Reshaping a nanobody against an antibiotic biosynthesis monooxygenase

The target is an antibiotic biosynthesis monooxygenase from Oceanidesulfovibrio marinus, or possibly one domain of it. The site spans a helical region and the loop and strand that follow, mixing nonpolar side chains with charged ones. Nothing here is measured in a laboratory: the structures and the effect of every replacement are computed predictions.

Target sequence: MIVWHSLWQRRLVRAAHSHAKEHATRRPLMSNEPVIVLAMLKFKGPIPQSVLDYLPEVVAKTRAEEGCNSYVPHVPMDGEANQIYLHESWRSKEDLDIHLKTPHLQKLVEVAGPHLAADLDVTLWKSAL

Starting nanobody: QVQLVESGGGSVQAGGSLRLSCAASGNTSSIGGYGWFRQGPGKEREGVASINRRSDITYYTDSVKGRFTISQDNAKNTIYLQMNSLKPEDTAMYFCAGTTRKYLIGVHPSSYDYWGRGTQVTVSS

Residues are numbered sequentially along each chain, without an antibody numbering scheme. The nanobody's CDR2 loop meets the helical region around target Leu100 and Val109, while its CDR3 runs along target Asp119 to Leu124. Each mutant is made from, and compared with, the baseline, meaning the best design so far.

The first mutant combines S55W and G106L. Binder Ser55, in CDR2, rests against target Leu100, and Gly106, in CDR3, grazes target Asp119. Would this mutant be predicted to bind less well than the baseline? Yes, far less well, and the baseline stays. No reliable bound arrangement emerges. Both replacements add considerable bulk, so crowding is plausible, but neither can be blamed individually.

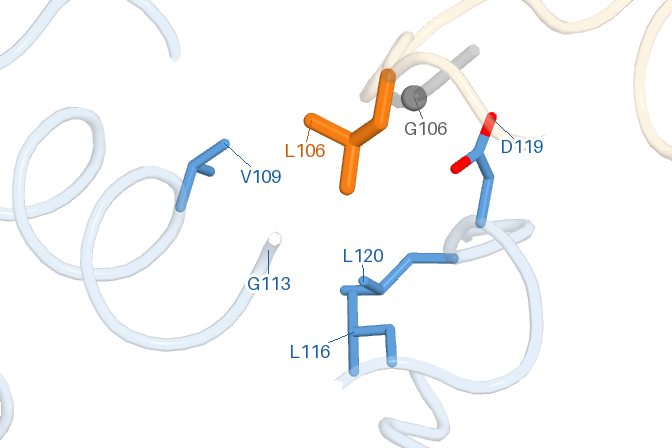
G106L near target Val109, Leu116, Asp119 and Leu120, with the old side chain in gray, the new one in orange and target residues in blue. These views use one predicted model apiece and draw its polar contacts as dashes; the discussion ignores those that don't recur across predictions.

Next come D56E and I57T in CDR2. Binder Asp56 has no lasting contact with the target, while Ile57 lies against target Leu105 and Gln106. Does the modelled binder become less sticky? Yes, less sticky, so the pair is dropped. Glu56 also makes no lasting contact, and Thr57 only brushes target Leu100, Lys101 and Gln106. The smaller, more polar threonine probably gives up useful packing, although it is not tested alone.

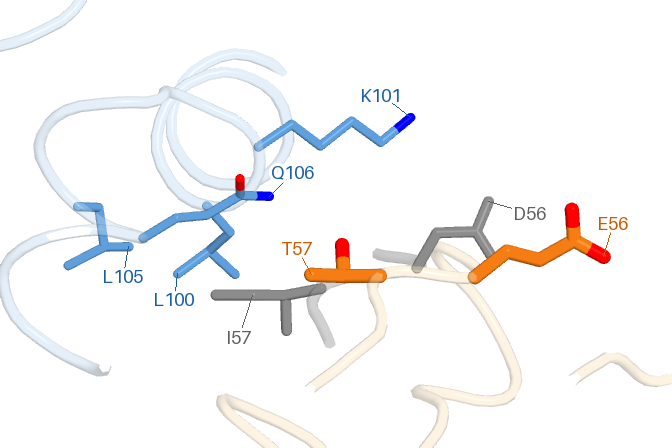
I57T and D56E, shown with target Leu100, Lys101, Leu105 and Gln106.

Y103T and H108K both alter CDR3. Binder Tyr103 nestles against target Leu100, Val122 and Leu124 and forms a backbone-to-backbone hydrogen bond with Val122. The backbone of binder His108 bonds to target Asp119. Is the pair tolerated without loss of predicted affinity? No, much is lost, and both are discarded. The mutant cannot be placed with confidence. Threonine may cover too little of the nonpolar patch, but the lysine could also contribute.

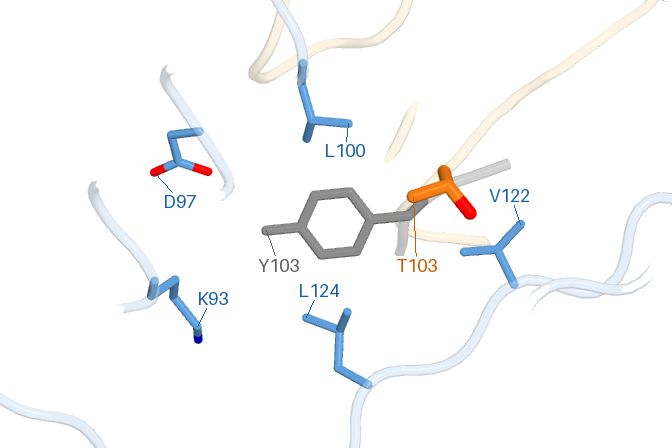
Y103T, shown with target Lys93, Asp97, Leu100, Val122 and Leu124.

G106I changes only the binder glycine that grazes target Asp119. Is the modelled interaction likely to be reinforced? No, it is severely undermined, and glycine stays. There is no dependable model of the complex. Glycine takes little room and allows backbone angles that other residues resist. Either property could explain this result and that of the earlier mutant with leucine here.

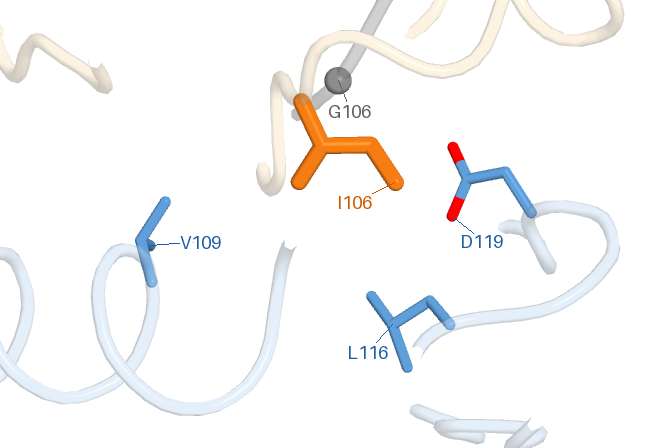
G106I, shown with target Val109, Leu116 and Asp119.

Y103K puts lysine in place of the binder tyrosine lying on target Leu100, Val122 and Leu124. Would the mutant be expected to bind less well? Yes, much less well, so it is set aside. Its position on the target becomes uncertain. A likely reason is that a charged group is costly to bury against these nonpolar side chains.

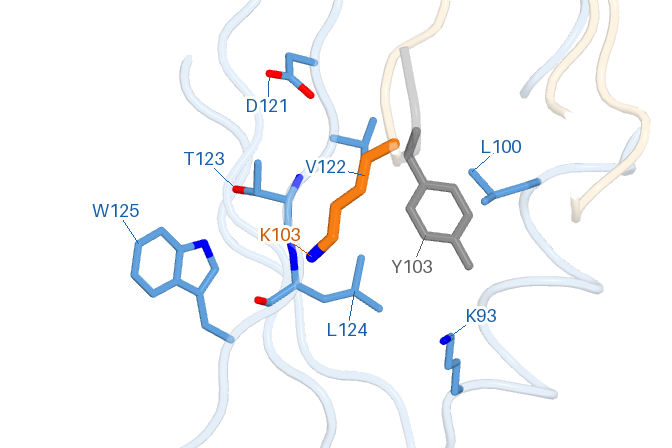
The Y103K mutant laid onto the earlier design's pose, with target Lys93, Leu100, Val122 and Leu124 among the residues drawn.

S55N lengthens the CDR2 serine that rests against target Leu100. Does the binder become less sticky in the prediction? No, it becomes stickier, and this mutant is the new baseline. Binder Asn55 hydrogen-bonds to target Asp97, suggesting that the amide reaches a partner that serine does not.

The surrounding contacts adjust too. Binder Ile57 trades target Leu105 for Lys101, binder Lys65 forms a salt bridge with target Glu110, and binder Arg101 bonds to the backbone of target Leu120. Binder Tyr59 leaves target Gly113, and binder Arg54 no longer has a like-charge encounter with target Lys93.

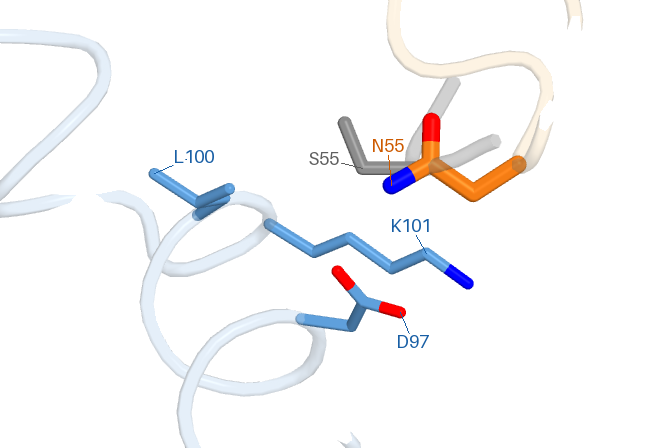
S55N, shown with target Asp97, Leu100 and Lys101.

Y103W is paired with S111L in CDR3. Binder Tyr103 now touches target Leu96, Leu100, Val122 and Leu124, and binder Ser111 hydrogen-bonds to target Asp119. Are these replacements tolerated without loss of computed affinity? No, it falls sharply, and the baseline is unchanged. No trustworthy placement is found. Tryptophan may be too large for the patch, and leucine cannot make serine's side-chain hydrogen bond, but their effects cannot be separated.

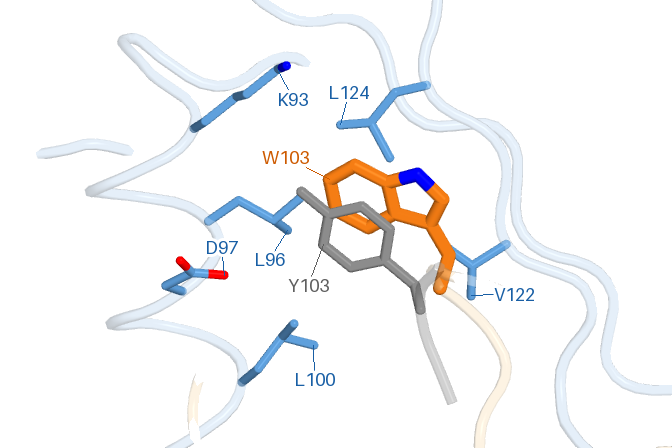
The mutant carrying Y103W laid onto the earlier design's pose, with target Leu96, Leu100, Val122 and Leu124 among the residues drawn.

Y103D exchanges that same binder tyrosine, with its leucine and valine neighbors on the target, for a short acid. Is the predicted interaction likely to be reinforced? No, it is greatly weakened, so tyrosine remains. The nanobody shifts, and Asp103 touches target Val122 and Leu124 but neither Leu96 nor Leu100. Binder Ile105 also loses target Val109. Together with the lysine result, this suggests that the patch dislikes charge of either sign.

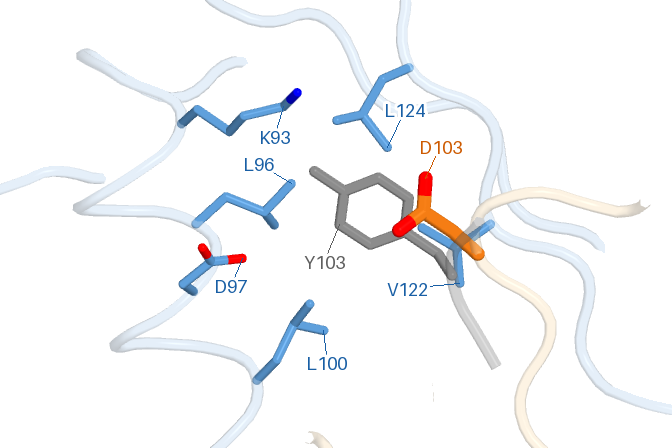
Y103D, shown with target Lys93, Leu96, Asp97, Leu100, Val122 and Leu124.

Now take T58Q and Y112I. Binder Thr58, in CDR2, only skims target Gln106, and Tyr112, in CDR3, has no persistent partner on the target. Would this mutant be predicted to bind less well? No, about as well, and it is not adopted. Neither new side chain engages the target steadily, which probably explains why so little changes despite some reshuffled contacts elsewhere.

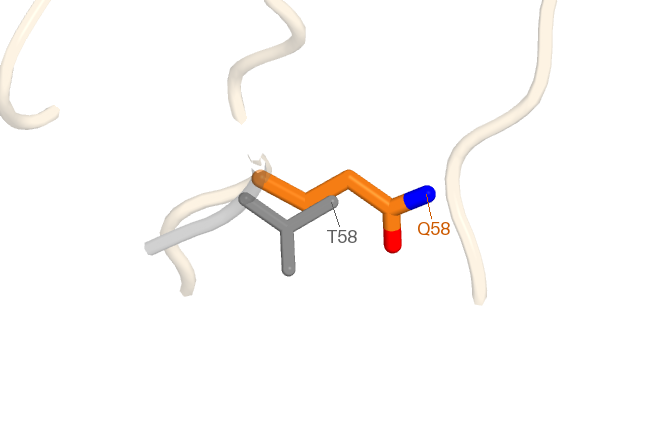
T58Q, with no target residue close enough to be drawn.

S111D and Y112R change the binder serine that bonds to target Asp119 and the unengaged tyrosine beside it. Does the modelled binder become less sticky? No, it is about equally sticky, and the baseline stands. Asp111 loses the hydrogen bond and just grazes target Ala118, while Arg112 forms a salt bridge with target Asp119. Binder Arg101 also gains one with target Asp121. Gains and losses may cancel, a reminder that new salt bridges need not improve a design.

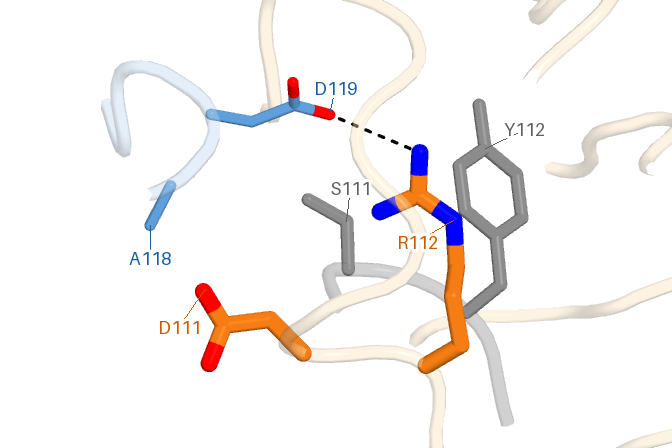
S111D and Y112R, shown with target Ala118 and Asp119.

S110F puts an aromatic ring at a CDR3 position where serine lightly touches target Ala118. Is it tolerated without loss of predicted affinity? No, the loss is large, and it is dropped. Phe110 only brushes target Ala117 and Ala118, the nanobody shifts, and binder Tyr103 loses target Leu96. The ring may disturb the loop's seating while finding little to grip, though these contacts do not fully explain so large a loss.

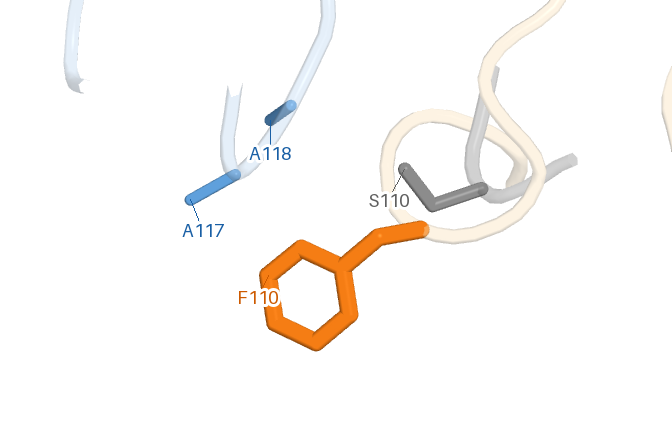
S110F, shown with target Ala117 and Ala118.

The following mutant carries I57L and H108R. Binder Ile57 lies against target Leu100 and Lys101. Binder His108 lies along target Ala117 to Asp119, bonding to the backbone of Ala117 and, through its own backbone, to Asp119. Is the computed interaction likely to be reinforced? Yes, and both replacements join the baseline.

Leu57 keeps the same partners. Arg108 preserves the packing and the bond to Asp119 but now reaches the backbone of target Leu116, despite coming near the like charge of target Lys44. Binder Asn55 gains a backbone bond to target Lys101, and binder Tyr103 regains its backbone pairing with target Val122, while the salt bridge from binder Lys65 disappears. Arginine's reach may suit this loop, but the credit belongs to the pair.

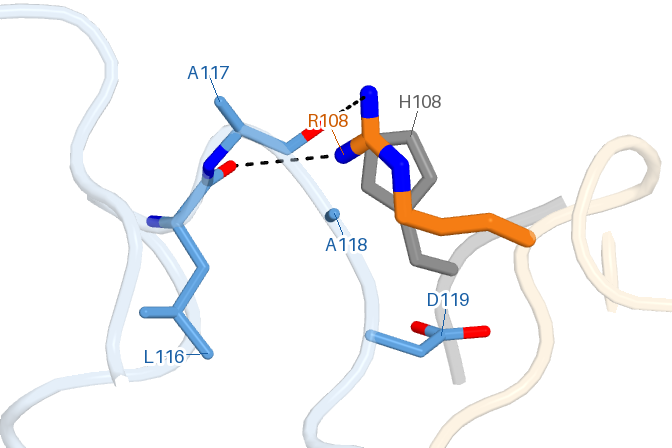
H108R, shown with target Leu116, Ala117, Ala118 and Asp119.

R54L and L104F alter CDR2 and CDR3, respectively. Binder Arg54 leans on target Lys93 and forms salt bridges with Glu94 and Asp97, while binder Leu104 rests on target Asp119 and Asp121. Would the mutant be expected to bind less well? Yes, far less well, so neither replacement is kept. The complex is no longer modelled reliably. Leucine cannot form those salt bridges and phenylalanine may fit poorly, so either could be responsible.

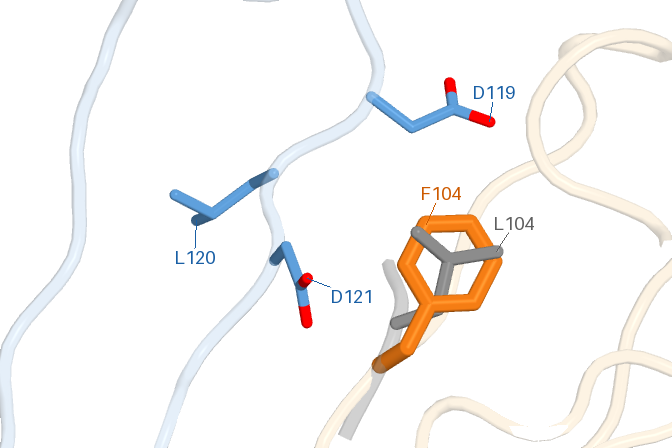
The mutant carrying L104F laid onto the earlier design's pose, shown with target Asp119, Leu120 and Asp121.

T28I changes a CDR1 threonine that makes no sustained contact with the target. Does the binder become less sticky in the model? No, it is about as sticky, and the baseline keeps threonine. Ile28 is equally unengaged, so its extra nonpolar surface presumably has nothing on the target to meet.

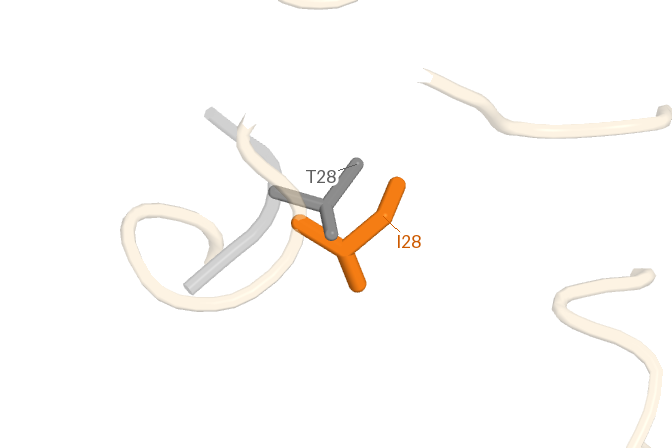
T28I, with no target residue near enough to appear.

R101N shortens the CDR3 arginine that lies against target Asp121. Is it tolerated without loss of predicted affinity? No, affinity drops steeply, and arginine stays. The mutant has no convincing bound position. Asparagine lacks both the reach and the positive charge that probably suit this acidic stretch of the target.

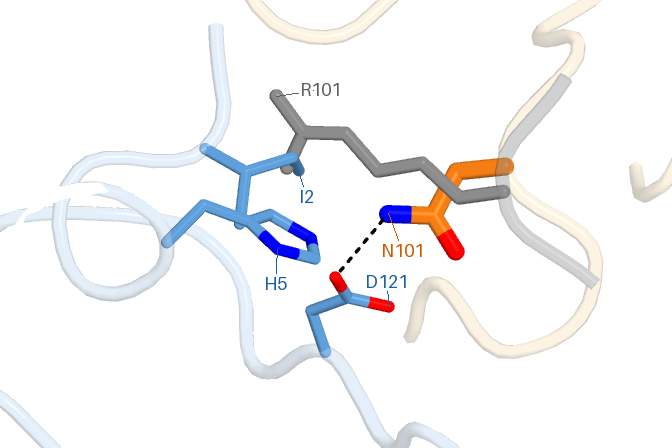
R101N, shown with target Ile2, His5 and Asp121.

Y103K returns on the current baseline, where binder Tyr103 covers target Leu100, Val122 and Leu124, pairs with the Val122 backbone and hydrogen-bonds to target Asp97. Is the modelled interaction likely to be reinforced this time? No, it is badly undermined, and lysine is again discarded. The placement is uncertain once more, suggesting that improvements elsewhere do not offset a charge on this patch.

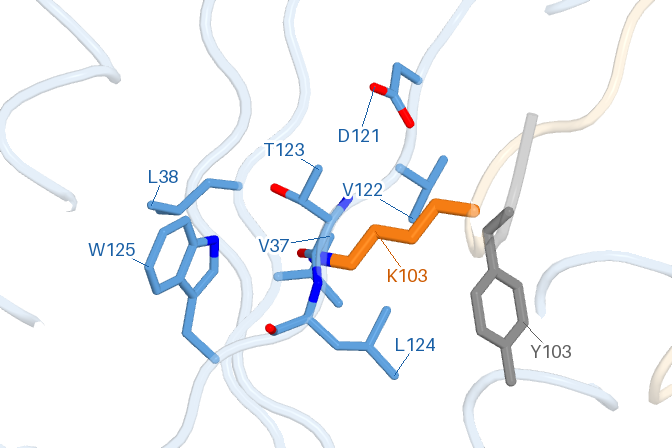
The Y103K mutant laid onto the earlier design's pose, with target Asp121, Val122, Leu124 and Trp125 among the residues drawn.

Y103I is combined with S110D. Binder Tyr103 has the contacts just described, and Ser110 now has no steady contact with the target. Would this mutant be predicted to bind less well? No, it is predicted to bind better, and it becomes the baseline. Ile103 retains the packing against target Leu100, Val122 and Leu124 and the backbone pairing, without the bond to Asp97. Asp110 stays clear of the target. Binder Leu57 loses target Lys101, and binder Arg108 loses its bond to target Leu116.

Isoleucine is nonpolar and favors an extended backbone, so it may suit this spot better than the charged residues, the more polar threonine or the bulky tryptophan. The contacts alone do not explain the gain, however, and Asp110 may share in it.

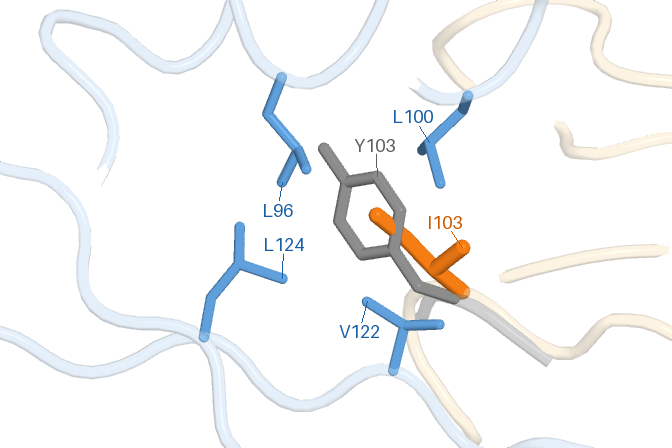
Y103I, with the old binder laid onto the new pose beside target Leu96, Leu100, Val122 and Leu124.

L57M and R108Q change binder Leu57, which rests on target Leu100, and binder Arg108, which packs and hydrogen-bonds along target Ala117 to Asp119. Does the modelled binder become less sticky? Yes, much less sticky, so the baseline holds. The nanobody shifts, and neither new residue keeps a steady contact. Binder Arg54 loses its salt bridge with target Asp97, and binder Ile103 leaves target Leu124. Weakening both loops' grip at once may unseat the binder, but the share of each replacement is unknown.

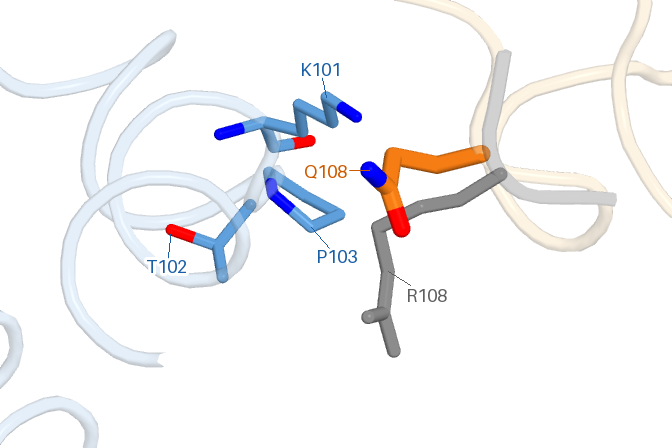
R108Q, with the old binder laid onto the new pose beside target Lys101, Thr102 and Pro103.

The best design overall carries S55N, I57L, Y103I, H108R and S110D. It is predicted to bind far better than the starting nanobody, and its interface is modelled with confidence.

Final sequence: QVQLVESGGGSVQAGGSLRLSCAASGNTSSIGGYGWFRQGPGKEREGVASINRRNDLTYYTDSVKGRFTISQDNAKNTIYLQMNSLKPEDTAMYFCAGTTRKILIGVRPDSYDYWGRGTQVTVSS

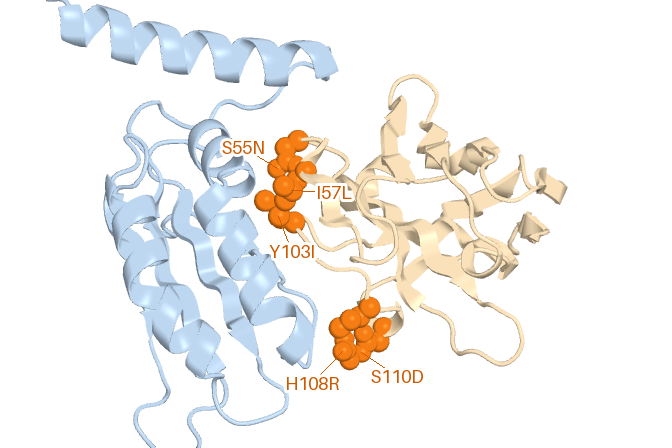
The whole final complex, with the target in pale blue, the binder in pale orange and the side chains that differ from the start as orange spheres.

The predictions favor a nonpolar center. Binder Ile103 covers target Leu100, Val122 and Leu124, Ile105 meets target Val109 and Leu120, and the backbones of these isoleucines pair with Val122 and Leu120, respectively. Binder Leu57 and Tyr59 extend the packing onto target Leu100 and Val109.

Around that center, they favor hydrogen-bonding and positively charged side chains facing the target's acids. Binder Arg54 and Asn55 engage target Asp97, and Arg101 lies against target Asp121. Binder Leu104, the backbone of Val107, Arg108 and Ser111 surround target Asp119. The clearest support from single replacements is for asparagine at binder position 55 and for keeping Arg101 and Gly106.

The changes to avoid, by these predictions, are charge at binder position 103, a bulky residue at 106, an aromatic ring at 110 and a short neutral side chain at 101. Mutants with tryptophan at 55 or 103, threonine at 57 or 103, or leucine at 54 also fare poorly, though always alongside another replacement. The changes tried at binder positions 28, 58 and 112 offer no predicted advantage.